The target was a thioesterase from an unclassified Bacteroidota bacterium: MFNPSSLVRRAARGDDRGDNDDASLNDDASLTKVCAESTPWPENASWYEDSWCELSRLKQVILDNMPITEHLQFSLFRDAAERLVATAPLEPNANHRQTAFGGSLSMLATIAGWAMTRLVLRERDYADASVVIQKSSIDYCGPVCGDLVMQCAWPSEEKRASFFDTLDRWGKARLPLRCTTAVADGQETVVFDGSYVALLR

The starting binder was a nanobody, numbered here sequentially along its chain: QVQLVESGGGLVQAGGSLRLSCAASGSTFSKYAMGWYRQAPGKQRDFLAVILTDGVTIYADSVKGRFTISRDNAKNTAYLQMNSLKVEDTAVYYCAAQRDLSRRPDYWGQGTQVTVSS

A model of the two together, with the target as the first chain:
């Protein structure tokens, strides 16, 4: 069982792949101020600005608390209310056949579901809940021959309502999530099912 | 510093097609994922498509099958081919360059207007 509050925060910044700029981390603002990057954001962009700030923070939480994930070189992307997408480059995640390594696909899917659960929890001020995966399965239905792209649909209102009712009542709730490879023609080459448990403490 | 300049917008009748271009200057274009977004008046900016450095593409469901993103690294240009245009596609279209999809784009274009009339 993961308990994010029990992990020691690390100061390592090796995940930038040598593309560093002045990433000063002098205070707690480093987690909040990642979204203060200098690139101008066009007008009426508050939702996307909040989304990127949130995803940058979440990515850093993952890297700090689960250091092995650095080796995926992953990114998180959110398409409004439709889905969360996790990406990773093929090169460090390739197998001997120059397709995506199944272990990398499994880890990326696990991350996507974990991140989705965190995003769902933030809707109701449960940001302090711990999240662990209880059970998962993955089907490798075909090869992934390029960059890894794993998507997780936003859970339905009914599923979220049931999840929060249980969490409010019992302090523990399960959120079943499905992640799939994102392909242009709708063919799914990888299907991951994960059951995530949120715990209040 | 990188500048992104969109072109190819304009007025088009419903059912028509447009091809947008996003020319980049002053950077190593091949290190960036290139994306297209749009914003109608009074609405949030919508994601449309992104093409990763290796050519893998991700599309919003709303445009899948109608829009095609592509890139030409030799010309430092990304493209958005828009087919079967609808009145609801009327918006300002923006290109973006990102090294990390988890973070706000490093660079945005100034936008190009697309207007679809019935």
């Amino acid at each position: 069982m993961f308990n994010p509050s029990s992990l020691v925060r690390r100061a390592a910044r090796g995940d930038d792949r040598g593309d560093n700029d002045d990433a000063s981390l002098n205070d707690d603002a480093s987690l909040t101020k990642v979204c203060a990057e200098s690139t101008p954001w066009p007008e009426n962009a508050s939702w996307y600005e909040d989304s990127w700030c949130e995803l940058s923070r979440l990515k850093q939480v993952i890297l700090d608390n689960m250091p092995i994930t650095e080796h995926l070189q992953f990114s998180l992307f959110r398409d409004a209310a439709e889905r969360l997408v996790a990406t990773a480059p093929l090169e460090p995640n390739a197998n001997h056949r120059q397709t995506a390594f199944g272990g990398s696909l499994s880890m990326l899917a696990t991350i996507a579901g974990w991140a989705m659960t965190r995003l769902v929890l933030r809707e109701r001020d449960y940001a302090d809940a711990s999240v662990v995966i209880q059970k998962s399965s993955i089907d490798y239905c075909g090869p992934v021959c390029g960059d890894l792209v794993m998507q997780c649909a936003w859970p339905s209102e009914e599923k979220r309502a049931s999840f929060f009712d249980t969490l409010d009542r019992w302090g523990k709730a399960r959120l079943p999530l499905r992640c799939t490879t994102a392909v242009a023609d709708g063919q799914e080459t990888v299907v991951f099912d994960g059951s995530y448990v949120a715990l209040l403490r | 510093q990188v500048q992104l300049v969109e072109s190819g917008g304009g007025l088009v009748q419903a059912g028509g097609s447009l091809r947008l271009s996003c020319a980049a200057s002053g950077s190593t274009f091949s290190k960036y994922a290139m994306g297209w977004y749009r914003q109608a008046p009074g609405k949030q900016r919508d994601f449309l498509a992104v093409i990763l450095t290796d050519g893998v593409t991700i599309y919003a469901d709303s445009v899948k099958g109608r829009f095609t993103i592509s890139r030409d690294n030799a010309k430092n240009t990304a493209y958005l081919q828009m087919n079967s245009l609808k009145v609801e596609d009327t918006a300002v279209y923006y290109c973006a360059a990102q090294r990390d999809l988890s973070r706000r784009p490093d660079y945005w274009g100034q936008g190009t207007q697309v207007t679809v009339s019935s």

Nothing was tested at the bench, so every structure and effect on binding below is a model's prediction.

## Mutant 1: L101I and R103K

Both substitutions fell in the binder's CDR3. Leu101 had lightly touched the target's Trp52, Ser75, Leu76, Phe77 and Thr87, while Arg103 grazed Val34, Trp52 and Ser56. The predicted effect on binding was strongly unfavorable. The mutant could not be placed reliably on the target, so there were no new contacts to explain the loss or to divide it between the substitutions.

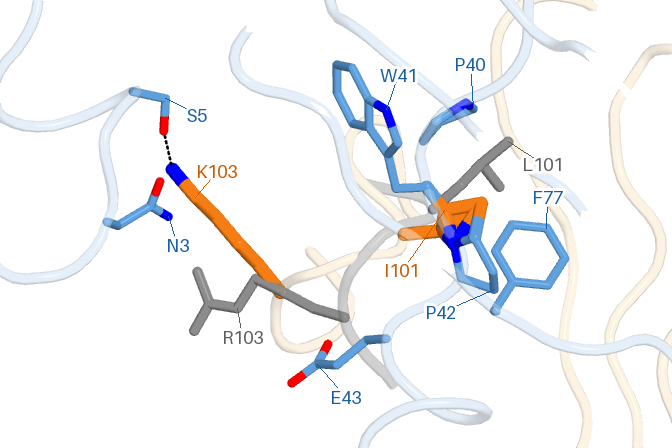
L101I and R103K with target residues including Trp41, Glu43 and Phe77; old side chains are gray, new ones orange and the target's residues blue. Dashes in these pictures mark polar contacts in a single prediction; some don't hold up in repeat predictions, and the text doesn't count them.

## Mutant 2: S102T

Ser102 of CDR3 formed backbone hydrogen bonds with the target's Ser56 and Leu76, and its hydroxyl also bonded to the Leu76 backbone. S102T likely made the nanobody a much looser binder than the starting design. No dependable pose emerged. Threonine keeps the hydroxyl but adds a methyl branch, which may not have fitted where the chains lay so close.

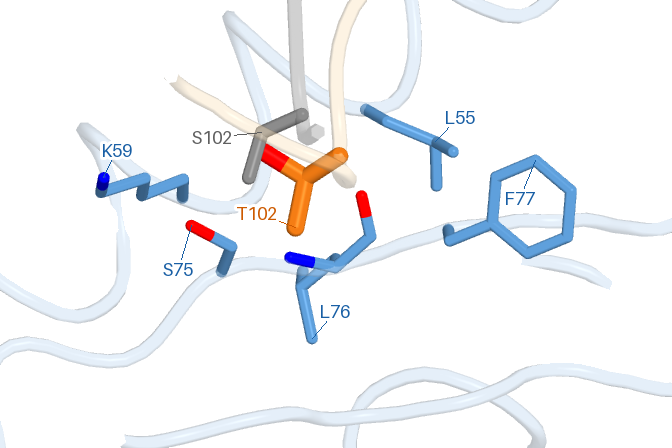
S102T laid onto the earlier design's pose, with target Leu55, Lys59, Ser75, Leu76 and Phe77.

## Mutant 3: D54N

Asp54 of CDR2 lay against the target's loop residue Asp147 and hydrogen-bonded to its backbone, bringing negative charges together. Carrying D54N, the modelled complex appeared more stable, and this mutant became the running best.

The binder shifted, and Asn54 packed against target Val149 and bonded to the backbone of Ala182. Binder Leu52 moved from Asp147 to Val149, and Val50 gained contact with Phe77, although framework Phe47 lost its contacts with Tyr48 and Asp79. The neutral amide probably relieved the repulsion while preserving the ability to hydrogen-bond.

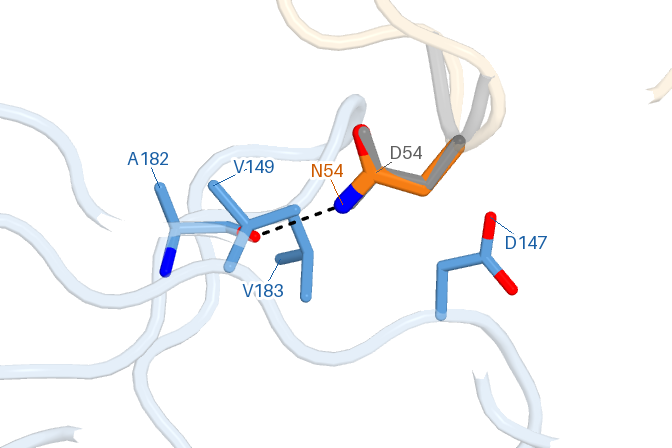
D54N, with the old binder laid onto the new pose, beside target Asp147, Val149, Ala182 and Val183.

## Mutant 4: L52T and R104Q

In CDR2, Leu52 rested on the target's Val149. In CDR3, Arg104 formed a salt bridge with target Glu49, bonded to the backbones of Cys35 and Thr39, and packed against Trp41 and Trp52. The pair's computed effect on binding was very unfavorable, and the mutant's position on the target was uncertain. Losing either the hydrophobic bulk or the positive charge could have been responsible.

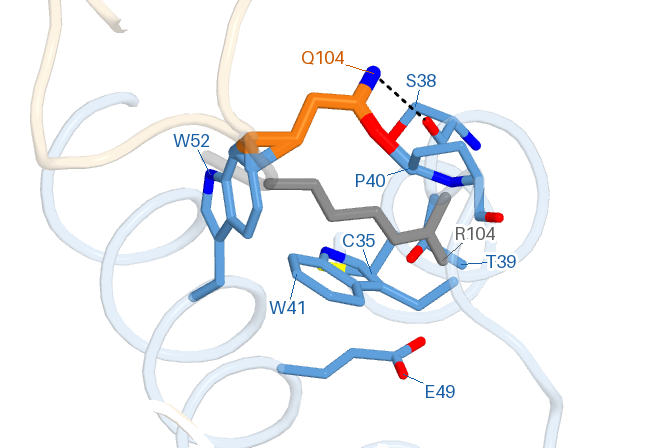
R104Q with target residues including Cys35, Thr39, Trp41, Glu49 and Trp52.

## Mutant 5: A33Y

Ala33 of CDR1 made no consistent contact with the target. A33Y was predicted to give a tighter binder, and it joined D54N in the running best.

Tyr33 hydrogen-bonded to Thr87 on a target strand, and binder Ile58 gained packing against Val85, while Ser102 lost contact with Leu55. The long aromatic side chain presumably spanned a gap that alanine had left open, though the gain need not have come from the hydrogen bond itself.

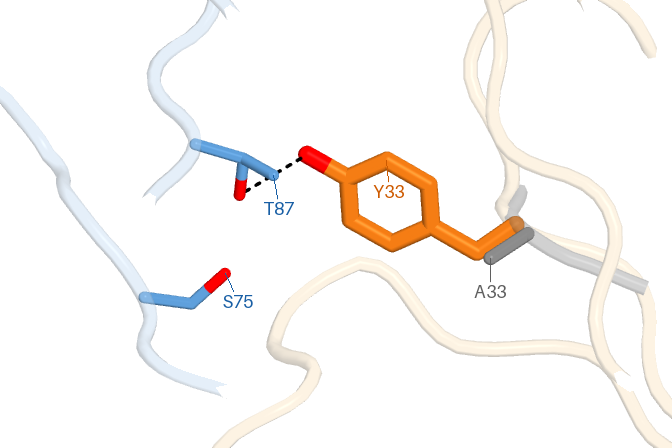
A33Y with target Ser75 and Thr87.

## Mutant 6: T57N

Thr57 of CDR2 hydrogen-bonded through its backbone to the target's Arg83. With T57N, the predicted complex looked less stable than the running best.

Asn57 had no lasting target contact, and binder Arg104 came away from Trp41, although CDR3 gained contacts with Ser75 and Leu55. These mixed changes gave no clear explanation. Threonine favors extended backbones more than asparagine does, so it may have helped hold the local shape.

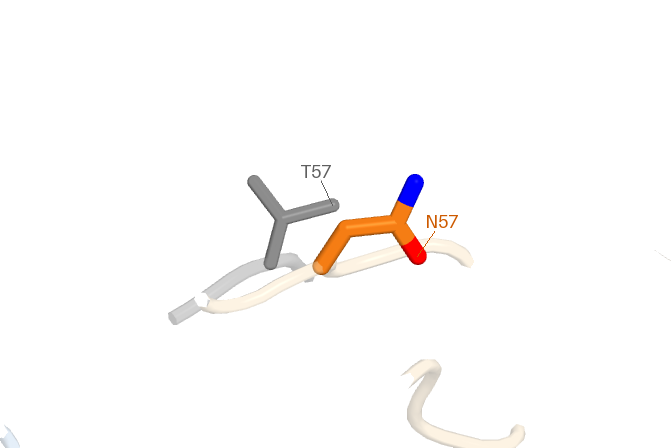
T57N, with no target residue close enough to be drawn.

## Mutant 7: Y59W and R103V

Tyr59 of CDR2 only brushed the target's Asp79, and Arg103 of CDR3 only brushed Trp52. Together the substitutions had an unfavorable predicted effect on binding.

Trp59 and Val103 remained marginal, the valine also grazing target Ser56, while binder Val50 lost its packing on Phe77. The added hydrophobicity apparently found little to bury itself against, but neither substitution could be singled out.

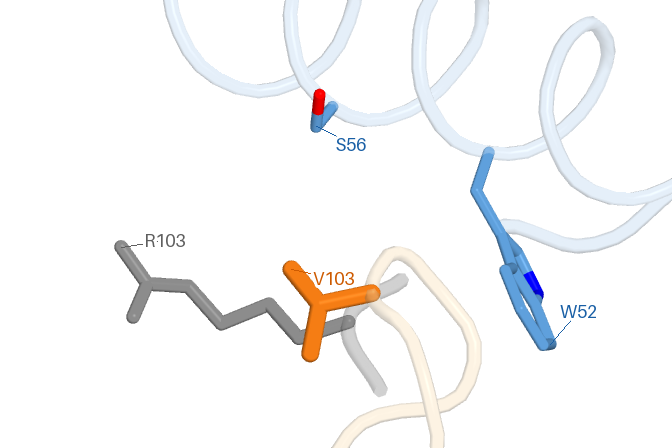
R103V with target Trp52 and Ser56.

## Mutant 8: R103K

Here Arg103, with its faint contact to the target's Trp52, was replaced alone. R103K likely left the binder about as tight as the running best, and it was not kept.

Lys103 touched Trp52 just as lightly, so one long, positive side chain seemed able to stand in for another. This made L101I the likelier cause of the loss in mutant 1.

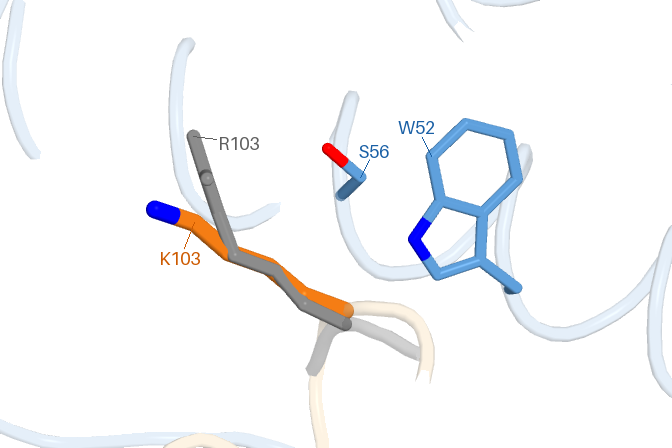
R103K with target Trp52 and Ser56.

## Mutant 9: N54L and I58L

In CDR2, Asn54 contacted the target's Val149 and the Ala182 backbone, while Ile58 packed against Phe77, Asp79 and Val85 on the target's strands. Carrying both leucines, the complex appeared less stable in the model than the running best.

The pose moved, taking Leu54 to target Leu90, Gly146 and Asp147 and leaving Leu58 only loosely against the strands. Binder Tyr33, Val50 and Leu52 lost their contacts with Thr87, Phe77 and Val149, respectively. New contacts around Asp147 apparently did not compensate, and either substitution could have driven the shift.

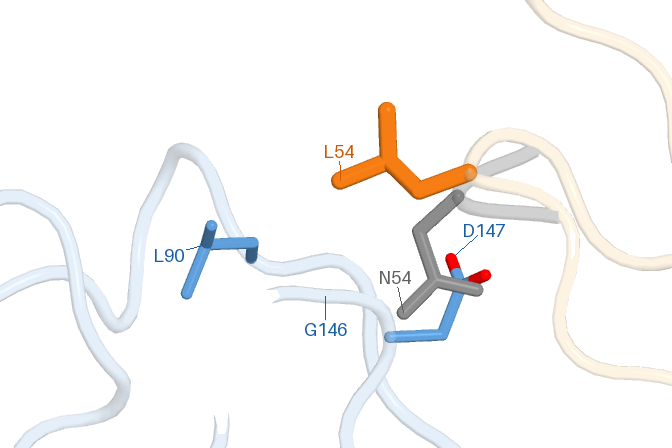
N54L, with the old binder laid onto the new pose, beside target Leu90, Gly146 and Asp147.

## Mutant 10: Y33F and I58Y

Tyr33 of CDR1 hydrogen-bonded to the target's Thr87, and Ile58 of CDR2 lay on Phe77, Asp79 and Val85. The computed effect of the pair was favorable, and both were carried forward alongside Asn54.

Tyr58 retained the isoleucine's packing and added a hydrogen bond to target Gln151, whereas Phe33 merely skimmed Ser75 and Thr87. Binder Ser102 regained Leu55, while Asn54 left Val149 and Thr57 lost its bond to Arg83. A ring with a polar tip plausibly suited the mixed surface under position 58, although neither substitution was tried alone. The hydroxyl at position 33 was evidently dispensable in this combination.

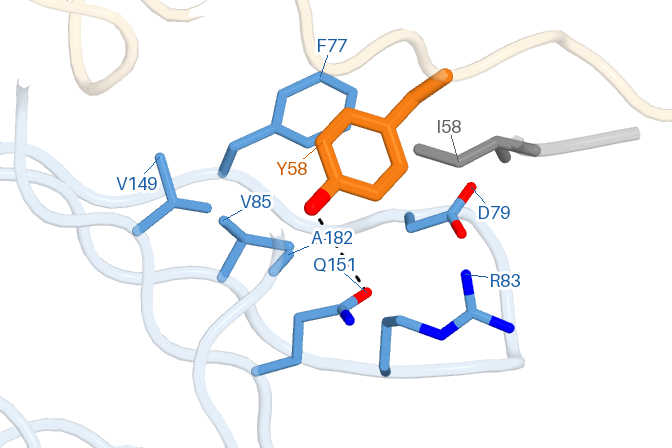
I58Y with target residues including Phe77, Asp79, Val85 and Gln151.

## Mutant 11: S102H

Ser102 of CDR3 now packed against the target's helical Leu55 while hydrogen-bonding to Ser56 on that helix and Leu76 on a strand. S102H was expected to make a far looser binder than the running best.

His102 packed against target Ser56, Lys59, Ser75 and Leu76 but kept only the backbone-to-backbone bond with Leu76. Binder Asp100 lost its salt bridge to Lys59, and Leu101 its backbone bond to Ser75. The ring probably crowded the site and displaced its neighbors.

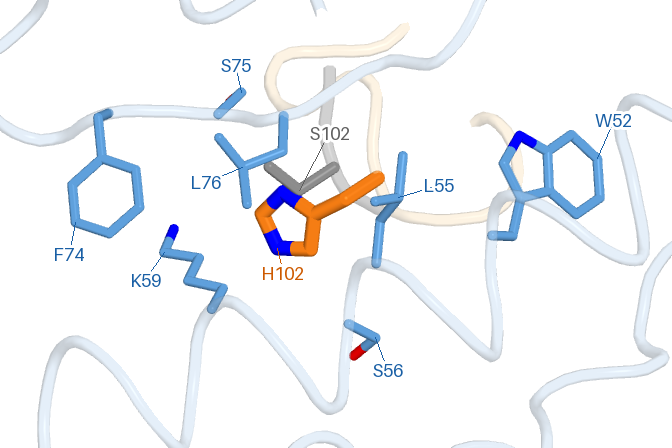
S102H with target residues including Leu55, Ser56, Lys59, Ser75 and Leu76.

## Mutant 12: L101G

Leu101 of CDR3 packed against the target's Phe77 and bonded through its backbone to Ser75. With L101G, the modelled complex appeared much less stable than the running best.

The binder shifted, and Gly101 made only glancing contact with target Trp52, Leu55, Ser56 and Leu76. Farther off, binder Tyr37, Leu52 and Asn54 lost Trp52, Val149 and Ala182, respectively. Leucine's shape probably helped seat the loop, and with it the rest of the nanobody.

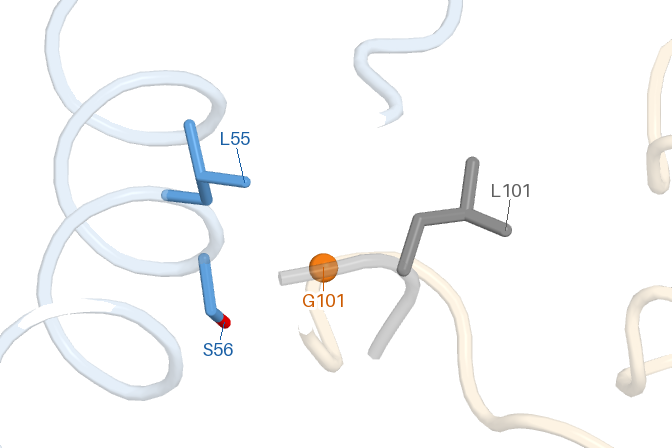
L101G, with the old binder laid onto the new pose, beside target Leu55 and Ser56.

## Mutant 13: R103K

This substitution was repeated in the current running best, where Arg103 grazed the target's Trp52 and Ser56. Its predicted effect on binding was essentially null, and arginine stayed. Lys103 made the same faint contacts, again suggesting that the interface did not depend on arginine's guanidinium group here.

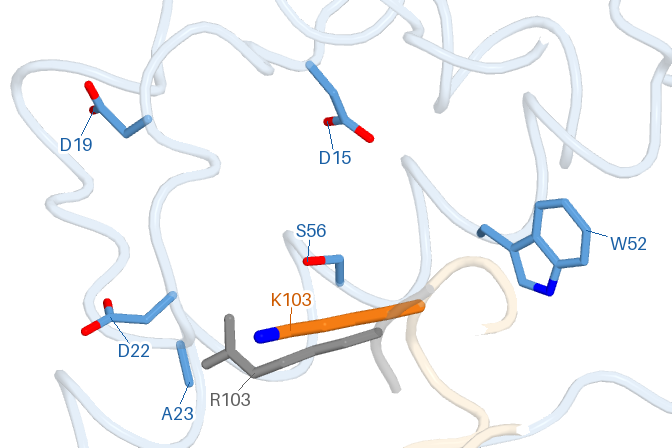
R103K with target Asp15, Asp19, Asp22, Ala23, Trp52 and Ser56.

## Mutant 14: Y58W and L101S

Binder Tyr58 covered the target's Phe77, Asp79 and Val85 and bonded to Gln151, while Leu101 contacted Ser75 and Phe77. The pair likely made the nanobody a much weaker binder than the running best.

In a shifted pose, Trp58 kept the packing but bonded to target Asp79 instead of Gln151. Ser101 still touched Phe77 and bonded to the Leu76 backbone, but no longer to Ser75. Given the glycine result, losing Leu101 was a plausible cause, leaving the effect of tryptophan unresolved.

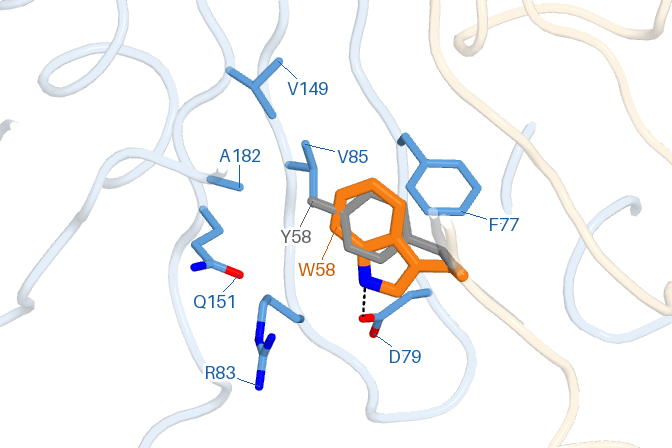
Y58W with target residues including Phe77, Asp79, Val85 and Gln151.

## Mutant 15: L101I and R104N

In CDR3, Leu101 engaged the target's Ser75 and Phe77, and Arg104 lay against Trp52. Carrying these substitutions, the predicted complex was far less stable than the running best.

Ile101 still packed on Phe77 but lacked the backbone bond to Ser75, and Asn104 contacted target Trp41 instead of Trp52. Between them, binder Ser102 lost Leu55 and its bond to Ser56. Isoleucine's branch beside the backbone may have distorted the loop, in keeping with mutant 1, though the shorter, uncharged Asn104 could also have contributed.

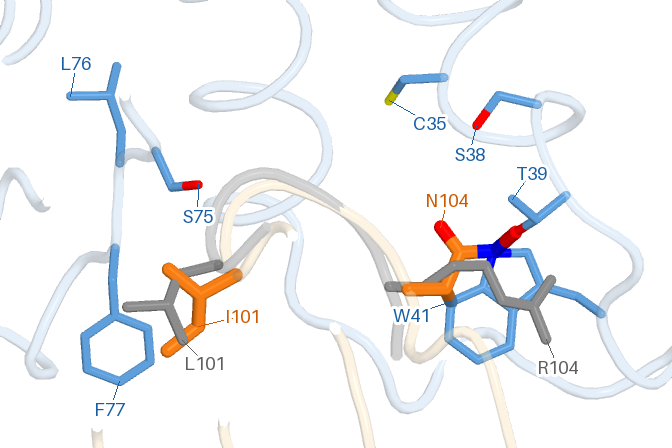
L101I and R104N with target residues including Trp41, Ser75, Leu76 and Phe77.

## Mutant 16: S102R

This substitution replaced the CDR3 serine that sat against the target's Leu55, Ser56 and Leu76. The computed effect of S102R on binding was severely unfavorable, and no trustworthy pose was found. Arginine was probably too large for the site, and it would also have brought positive charge near target Lys59.

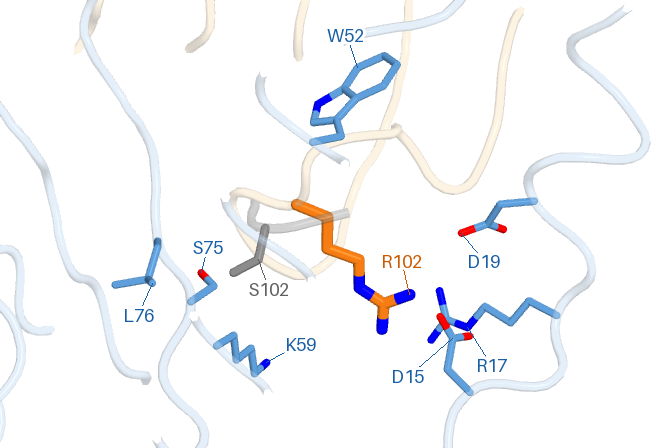
S102R laid onto the earlier design's pose, with target residues including Trp52, Lys59, Ser75 and Leu76.

## Mutant 17: S102G

S102G removed the same side chain altogether, including the hydroxyl that bonded to the target's Leu76 backbone. It was predicted to loosen binding greatly relative to the running best.

Gly102 made a backbone bond to target Trp52 in place of serine's contacts, while binder Leu101 lost Ser75 and Tyr37 lost Trp52. Small size was therefore not enough. Together with threonine, histidine and arginine, glycine suggested that the site needed a hydroxyl on a small, unbranched side chain.

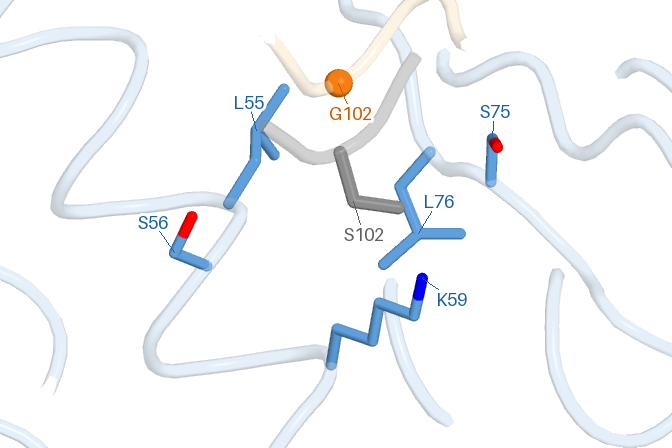
S102G with target Leu55, Ser56, Lys59, Ser75 and Leu76.

## Mutant 18: T53D

Thr53 of CDR2 hydrogen-bonded to the target's Asp147. With T53D, the complex appeared far less stable in the model than the running best.

The pose shifted, Asp53 made no persistent target contact, and binder Val50 came off Phe77. Replacing a hydrogen-bond donor with a carboxylate probably turned attraction to Asp147 into repulsion, the reverse of the charge change in D54N.

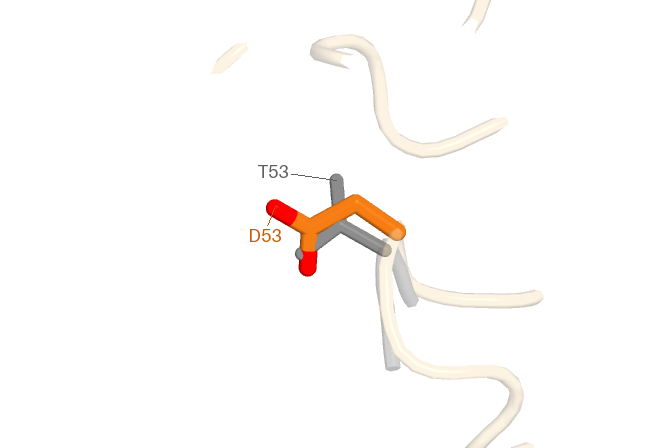
T53D, with the old binder laid onto the new pose and no target residue close enough to be drawn.

## What the predictions favored

The best design overall was mutant 10, which differed from the start by A33F, D54N and I58Y. It was predicted to bind far better than the starting nanobody, with a confidently modelled interface.

Its sequence was: QVQLVESGGGLVQAGGSLRLSCAASGSTFSKYFMGWYRQAPGKQRDFLAVILTNGVTYYADSVKGRFTISRDNAKNTAYLQMNSLKVEDTAVYYCAAQRDLSRRPDYWGQGTQVTVSS

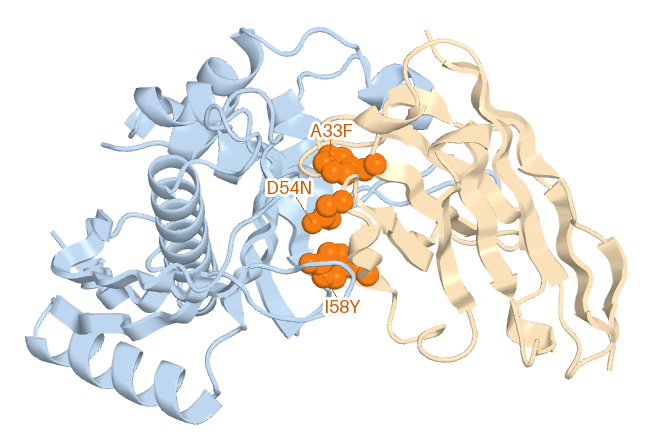
The whole final complex, with the target pale blue, the binder pale orange and the side chains that differ from the start as orange spheres.

The predictions favored a CDR3 fitted closely to the target's helix and the strand beside it. Binder Ser102 bonded to Ser56 and Leu76, Leu101 engaged Ser75 and Phe77, and Asp100 paired with Lys59. Every replacement of Ser102 or Leu101 came with a large predicted loss, although only glycine was tried alone at 101. Binder Tyr37, Arg104 and Pro105 covered the target's Trp52. Arg104 was replaced only in double mutants, both with unfavorable predictions, while the peripheral position 103 accepted arginine or lysine.

Across the target's strands, the model favored hydrophobic and aromatic side chains: Phe47 and Val50 on Phe77, Leu52 on Thr87 and Val149, a ring at 33 near Thr87, and Tyr58 on Phe77 and Val85 with its hydroxyl reaching Gln151. Facing the target's loops, it favored neutral polar residues, with Thr53 bonding to Asp147 and Asn54 to the Ala182 backbone. Above all, the predictions argued against negative charge near the target's Asp147 and against changing the size or branching of binder residues 101 and 102.